# Designing a minibinder for an Acinetobacter Sel1 repeat protein

Target, a Sel1 repeat protein from Acinetobacter: MTNDELIQKGRELVKQAVPDYEQAYKLLDLAYKRGSPEATYAIATWYLHGGHFLEQDYVKGTEYLKKAAEMKWPDAMYDLAVSYERGVYVSKNKKKAFLLYLQSALRGSSEAVYEVSRCYYFGIGTRKNKILGTIWYDRAEELGSVRNDS

Starting binder: MMEELKRRLREVIEDVEKYQKNPGKQEFYKKKILKKIKKILEDFPEFIAKQPAGAPMYFNSLRYRREVFEEEPHKVERLLARLQQFLEYLERQ

Predicted complex (target, then binder):
Amino acid sequence: MTNDELIQKGRELVKQAVPDYEQAYKLLDLAYKRGSPEATYAIATWYLHGGHFLEQDYVKGTEYLKKAAEMKWPDAMYDLAVSYERGVYVSKNKKKAFLLYLQSALRGSSEAVYEVSRCYYFGIGTRKNKILGTIWYDRAEELGSVRNDS
Amino acid sequence: MMEELKRRLREVIEDVEKYQKNPGKQEFYKKKILKKIKKILEDFPEFIAKQPAGAPMYFNSLRYRREVFEEEPHKVERLLARLQQFLEYLERQ
């Protein structure tokens, strides 16, 4: 089975009437060991959120999150940027946060596009630039990650 | 209206923190959080439109943030960060 097939089967096991979280985790772990960034990120979210098969473990969750971000998974780069901006589970670093938001946006995260707009507009981790902030904000609105009433 | 908006944001932040700390009650707090954010989005658009541009920037992102939390609650840190950032912005105005 390919890594994508392992992950898809894991999702099916979670969606069953009686979910099989243990088997779903085993499939995710196999895909992780085979180098899947998506599976690495999924495991991170299970540790960070907790509740089902895994007890919540912020230390392990952050370790998997960093691995998935190193593999350029957009959601992982986004969530790690949030951690760096707030100083949660990592030492606060607004420059790293901005760069991770930007990398996430460039790899297709519509949510990260808004974050880049905010970072430019307010000078978070980058030199303040309201013109670039507005350009990125308009793009976020086109992508649907922000909605203005007019 | 500003103090009421700040008060409601603080209440939602508290519920999100309780959501994170209480895995056995997450569905209860999720429903509370979604309802309170919906009310904020309903009650404050005209007030926000009269504020400096930073306030609309944060406010207009809450609808999408609420949708993400509803569909993918494991992304709760994204919601918490936004609520805190918006409140901090308002407190400095």

All structures and binding effects described here were predicted by computer, not measured.

## 1. Positions 67 and 81

The first variant put asparagine in place of the binder's Glu67 and leucine in place of Ala81, and its predicted affinity was far lower. Leu81 packed against target Val82 and Arg86, but neutral Asn67 lost the salt bridge to target Arg147. Either that loss or crowding by leucine could have been responsible. The starting design remained the parent sequence.

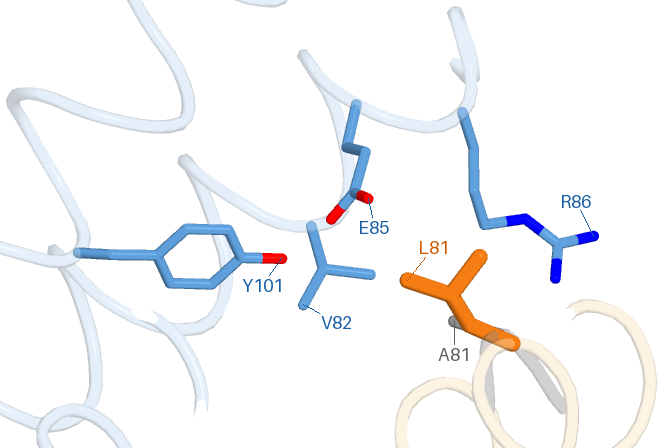
Leucine in place of Ala81 near target Val82 and Arg86, with the old side chain gray, the new one orange and target residues blue. In every panel, a dashed line is a polar contact in that particular model; some don't hold up in repeat predictions, and the text doesn't count them.

## 2. Positions 26 and 82

With arginine in place of Gln26 and lysine in place of Arg82, the variant ranked better and became the parent sequence. Gln26 had only grazed target His49, whereas the longer arginine packed against it and hydrogen-bonded to its side chain and the backbone of His49 and Gly50. Lys82 kept the salt bridge to target Glu115. The new hydrogen bonds plausibly helped, though neither mutation was tested alone.

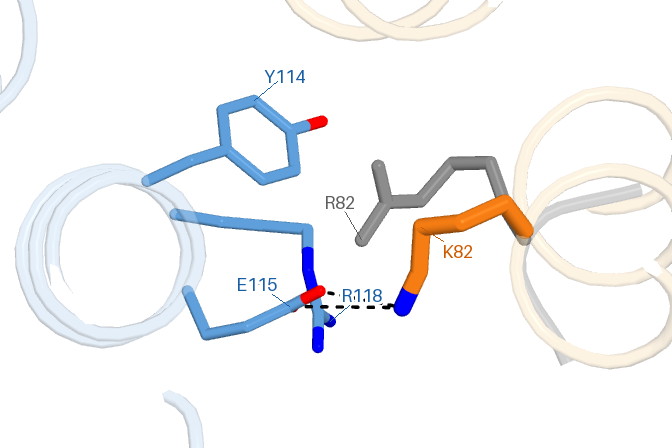
Lysine in place of Arg82, with target Tyr114, Glu115 and Arg118.

## 3. Positions 74 and 85

Threonine in place of His74 and tyrosine in place of Gln85 had a negative predicted effect. Tyr85 preserved the hydrogen bond to target Glu85 and added packing against Glu85, Arg86 and Arg118. The short Thr74, however, touched target His49 without reaching Thr45, which may have outweighed that gain.

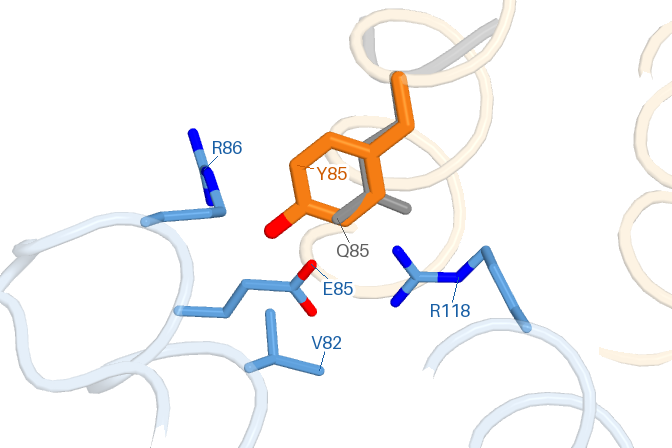
Tyrosine in place of Gln85, with target Glu85, Arg86 and Arg118.

## 4. Positions 60 and 78

Histidine in place of Asn60 and methionine in place of Arg78 gave a far lower predicted affinity. Arg78, on the binder's fourth helix, had formed salt bridges with target Asp75, Asp79 and Glu111. Methionine still packed there but left this acidic pocket without its charged partner, the likely main cost. His60 also lost a hydrogen bond to target Tyr137.

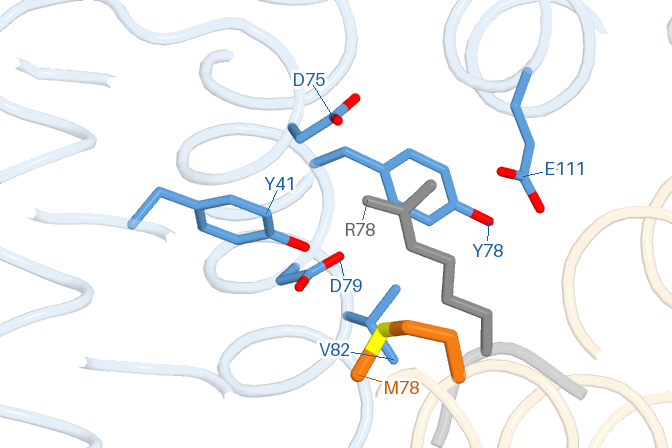
Methionine in place of Arg78, among target Asp75, Tyr78, Asp79 and Glu111.

## 5. Positions 58 and 78

A variant with leucine in place of Tyr58 and isoleucine in place of Arg78 ranked far worse. No reliable binding arrangement emerged, so the new contacts were unknown. It had given up both the ring that lay against target Arg118 and Phe122 and the positive charge in the acidic pocket.

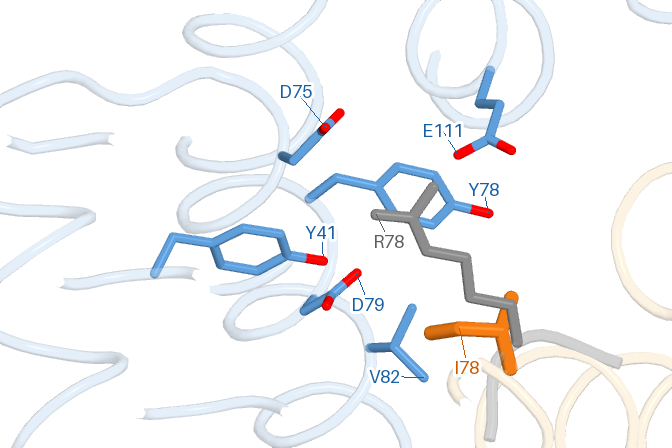
Isoleucine in place of Arg78, with target Asp75, Asp79 and Glu111.

## 6. Positions 53 and 56

Phenylalanine in place of Ala53 and arginine in place of Pro56 raised predicted affinity, giving a new parent sequence. Alanine had scarcely reached target Tyr121, but Phe53 packed against Tyr121, Thr134 and Tyr137, a surface well suited to an aromatic ring. Arg56, like proline, only brushed target Tyr137. The contacts pointed to Phe53, although replacing proline could also have steadied the binder's third helix.

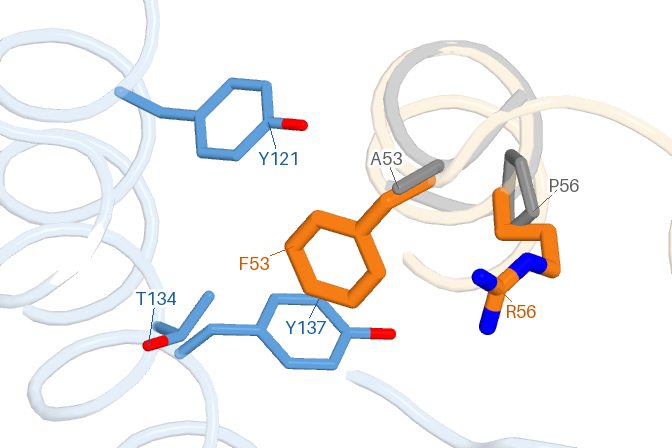
Phenylalanine in place of Ala53 and arginine in place of Pro56, with target Tyr121, Thr134 and Tyr137.

## 7. Positions 74 and 92

Tyrosine in place of His74 and glutamate in place of Arg92 left predicted affinity about the same, and neither was kept. Tyr74 covered target Thr45 and His49 as histidine had, suggesting that either ring suited this loop position. Residue 92 made no lasting target contact with either charge.

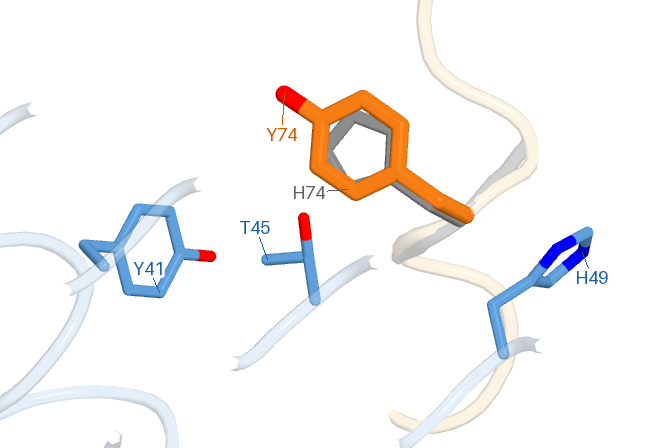
Tyrosine in place of His74, beside target Thr45 and His49.

## 8. Positions 66 and 77

For tyrosine in place of Arg66 and glutamine in place of Glu77, the predicted effect was neutral, and the parent sequence stood. Neither residue at 66 engaged the target. Gln77 lost glutamate's salt bridge to target Arg86 and hydrogen bond to target Tyr89, so these seemed dispensable.

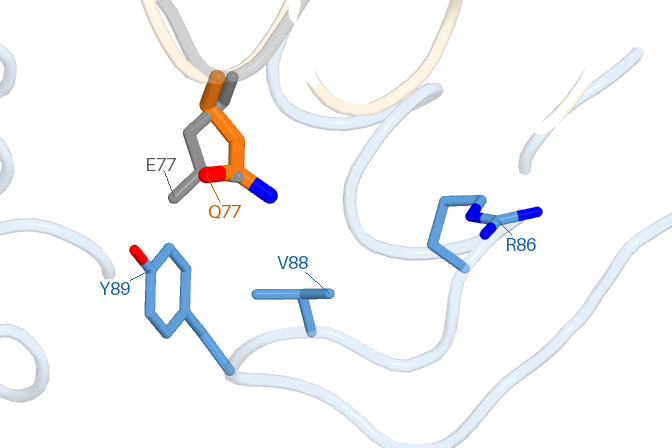
Glutamine in place of Glu77, near target Arg86, Val88 and Tyr89.

## 9. Positions 61 and 78

Leucine in place of Ser61 and tryptophan in place of Arg78 had a strongly negative predicted effect. The complex could not be modelled with confidence. Serine had sat against target Tyr114, where leucine may have been too large, and tryptophan offered the acidic pocket bulk without charge. Again, removing Arg78 had accompanied a steep fall.

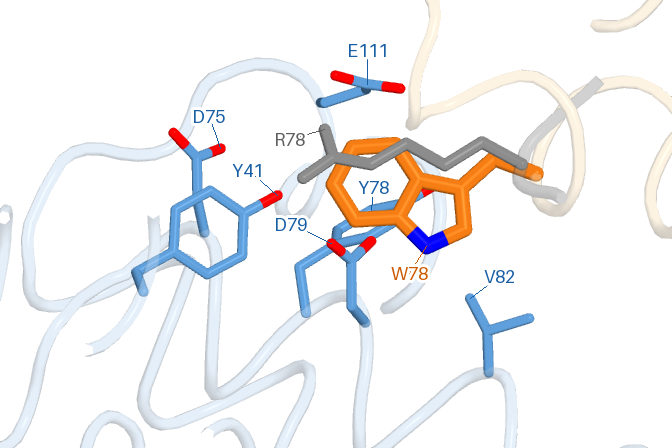
Tryptophan in place of Arg78, laid onto the parent sequence's pose, with target Asp75, Asp79 and Glu111.

## 10. Positions 26, 63, 77 and 89

This variant carried leucine in place of Arg26, lysine in place of Arg63, aspartate in place of Glu77 and glutamine in place of Tyr89, and it ranked worse. Leucine's side chain cannot hydrogen-bond, and the grip on target His49 and Gly50 disappeared, a plausible cause. Lys63 lost a salt bridge to target Asp149, and Asp77 fell short of target Arg86. Gln89 still rested on target Phe122.

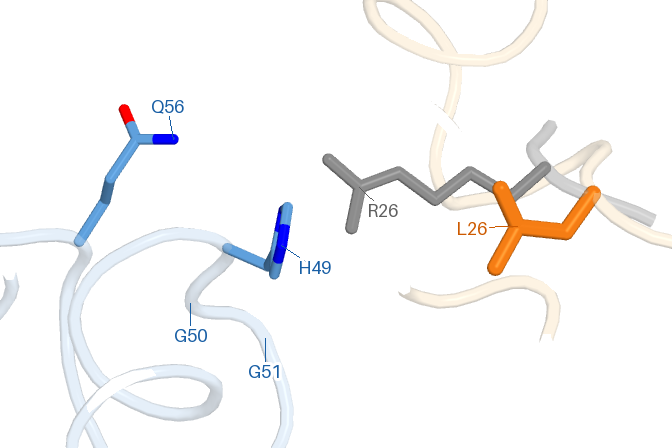
Leucine in place of Arg26, near target His49 and Gly50.

## 11. Positions 45, 47, 60 and 82

Glycine in place of Pro45, tyrosine in place of Phe47, arginine in place of Asn60 and valine in place of Lys82 barely changed predicted affinity and were not retained. Residues 45 and 47 had little or no target contact. Arg60 hydrogen-bonded to target Tyr137 and Asn148, while Val82 lost the salt bridge to target Glu115. That loss was perhaps cheap because lysine had also sat near the like-charged target Arg118, or Arg60 may have compensated.

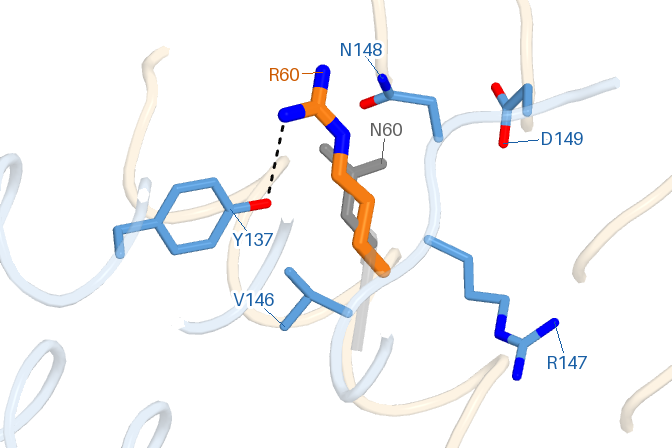
Arginine in place of Asn60, with target Tyr137, Arg147 and Asn148.

## 12. Positions 23, 53, 63 and 64

Predicted affinity was lower with arginine in place of Pro23, tyrosine in place of Phe53, serine in place of Arg63 and tryptophan in place of Tyr64. Arg23 reached target Gly51, and Trp64 spread onto target Ser110 and Gly144. However, Tyr53 lost target Thr134 and Tyr137, perhaps because its hydroxyl fitted poorly. Ser63 hydrogen-bonded to target Arg147 but gave up the salt bridge to Asp149. No single mutation could be blamed.

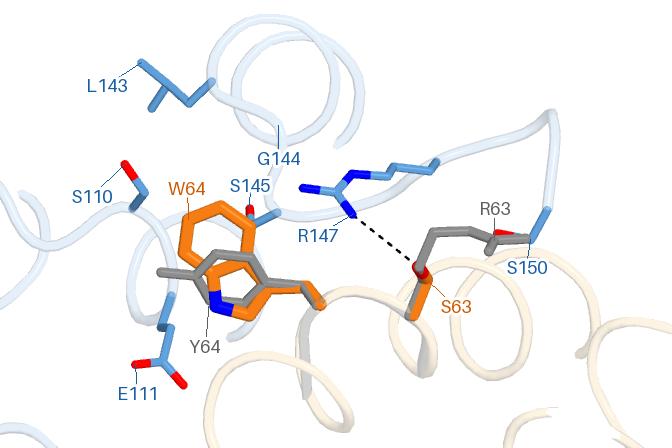
Tryptophan in place of Tyr64 and serine in place of Arg63, with target Ser110, Glu111, Gly144 and Arg147.

## 13. Positions 57 and 80

With histidine in place of Met57 and histidine in place of Leu80, the predicted effect was negative. His57 and His80 gained hydrogen bonds to target Ser117 and Arg86, respectively. Yet residue 57 lost its packing against target Tyr121 and its backbone hydrogen bond to target Tyr114. Flexible, nonpolar methionine probably fitted among these tyrosines better than a rigid polar ring.

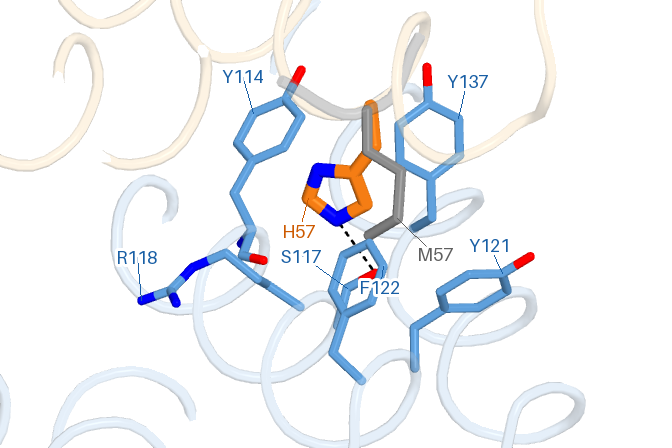
Histidine in place of Met57, among target Tyr114, Ser117, Tyr121 and Tyr137.

## 14. Positions 23, 60, 64 and 81

Valine in place of Pro23, histidine in place of Asn60, histidine in place of Tyr64 and serine in place of Ala81 ranked about level with the parent sequence, which was kept. His60 maintained backbone hydrogen bonding to target Arg147, His64 still covered target Glu111 and Ser145, and Val23 and Ser81 hardly met the target. Tolerance of His60 here further implicated Met78 in variant 4.

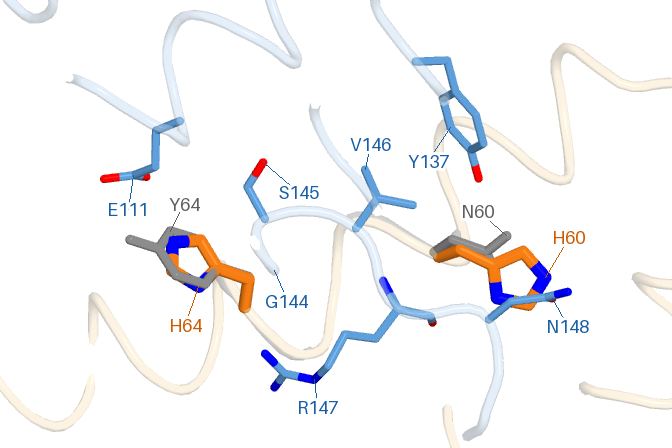
Histidine in place of both Asn60 and Tyr64, with target Glu111, Ser145, Arg147 and Asn148.

## 15. Positions 58 and 77

Tryptophan in place of Tyr58 and valine in place of Glu77 had little predicted effect and were set aside. Trp58 stayed against target Arg118, losing target Phe122 but gaining a backbone hydrogen bond to target Tyr114, apparently an even trade. Val77 made no lasting contact, further evidence that glutamate was optional.

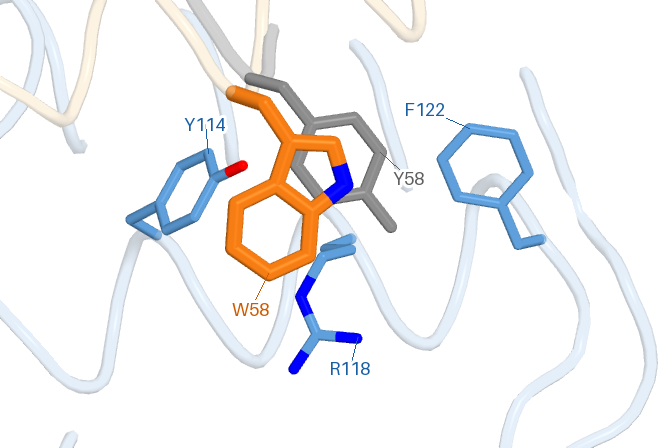
Tryptophan in place of Tyr58, with target Tyr114, Arg118 and Phe122.

## 16. Positions 12, 68, 74 and 77

Alanine in place of both Val12 and Val68, tyrosine in place of His74 and glutamine in place of Glu77 gave higher predicted affinity, and this variant became the parent sequence. Tyr74 kept the packing on target Thr45 and His49, while the other new residues had no steady target contact. Elsewhere, binder Asn60 and Arg63 gained hydrogen bonds to target Asn148 and Arg147, though binder Arg65 lost one to target Tyr78. Tyr74 and Gln77 had each appeared in neutral variants, and the contacts did not clearly explain the gain.

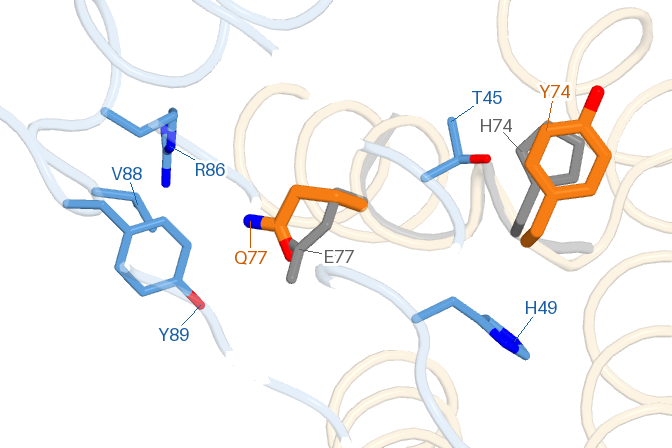
Tyrosine in place of His74 and glutamine in place of Glu77, with target Thr45, His49, Arg86 and Tyr89.

## 17. Positions 19, 59, 61 and 65

Glutamine in place of Tyr19, serine in place of Phe59, tyrosine in place of Ser61 and asparagine in place of Arg65 ranked far worse. Gln19 lost hold of target His49, and Asn65 lost the salt bridge to target Glu111. Tyr61 added contacts with target Tyr114 and Arg118, but its bulk may have displaced binder Met57, whose hydrogen bond to Tyr114 vanished. Phe59 had no steady target contact but might have supported the fold.

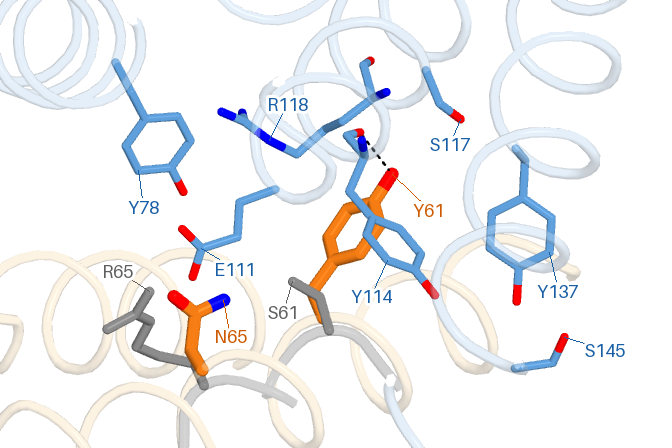
Tyrosine in place of Ser61 and asparagine in place of Arg65, with target Tyr78, Glu111, Tyr114 and Arg118.

## 18. Positions 53 and 75

Valine in place of Phe53 and methionine in place of Lys75 lowered predicted affinity. The smaller Val53 touched target Tyr121 but no longer Tyr137. Uncharged Met75 lost both the salt bridge to target Asp75 and the packing against target Tyr41. Either loss could have mattered.

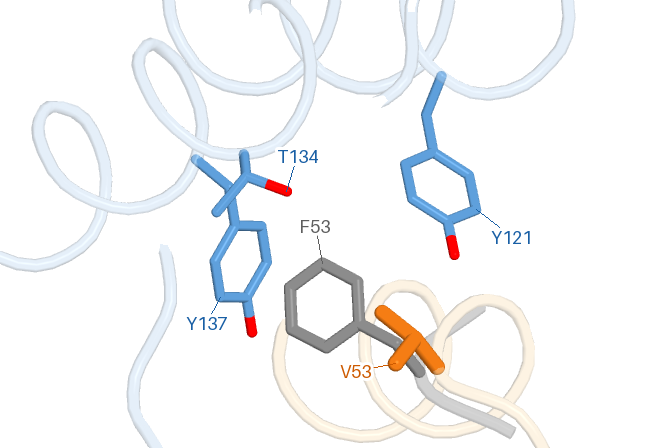
Valine in place of Phe53, with target Tyr121, Thr134 and Tyr137.

## The final design and the target's preferences

Variant 16 was the best overall, ranking far better than the start with a confidently predicted interface. It carried Arg26 and Lys82 from variant 2, Phe53 and Arg56 from variant 6, and its own Ala12, Ala68, Tyr74 and Gln77.

Final binder: MMEELKRRLREAIEDVEKYQKNPGKREFYKKKILKKIKKILEDFPEFIAKQPFGARMYFNSLRYRREAFEEEPYKVQRLLAKLQQFLEYLERQ

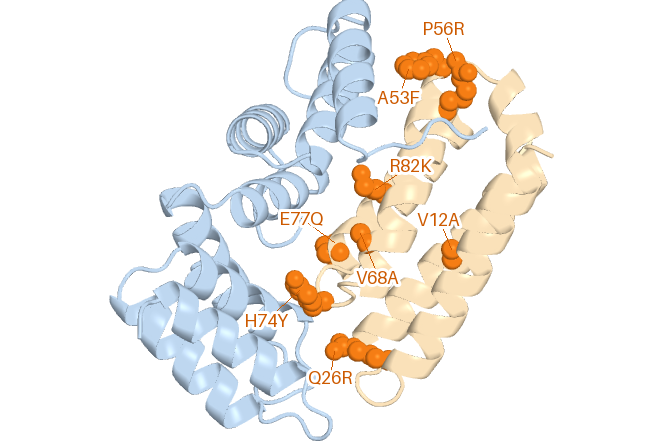
The final complex, with the target pale blue, the binder pale orange and side chains that differ from the start as orange spheres.

Because mutations always came in groups, preferences at single positions remained inferences. The predictions most consistently favored positive charge facing target Asp75, Asp79 and Glu111, supplied by binder Arg78 with support from Arg65 and Lys75. On the aromatic surface around target Tyr114, Tyr121, Phe122 and Tyr137, they favored binder Phe53, flexible Met57, an aromatic residue at 58 and a small one at 61. Around target His49 they favored binder Tyr19 and Arg26 as hydrogen-bonding partners, with a ring at 74. Near target Arg147 they favored keeping binder Glu67 and Arg63, while binder positions 60, 77 and 82 appeared more permissive.

The changes to avoid, by these predictions, were uncharged residues in the acidic pocket, bulk at binder position 61, and polar or smaller replacements for Phe53. Extra contacts elsewhere generally did not make up for losing these anchors.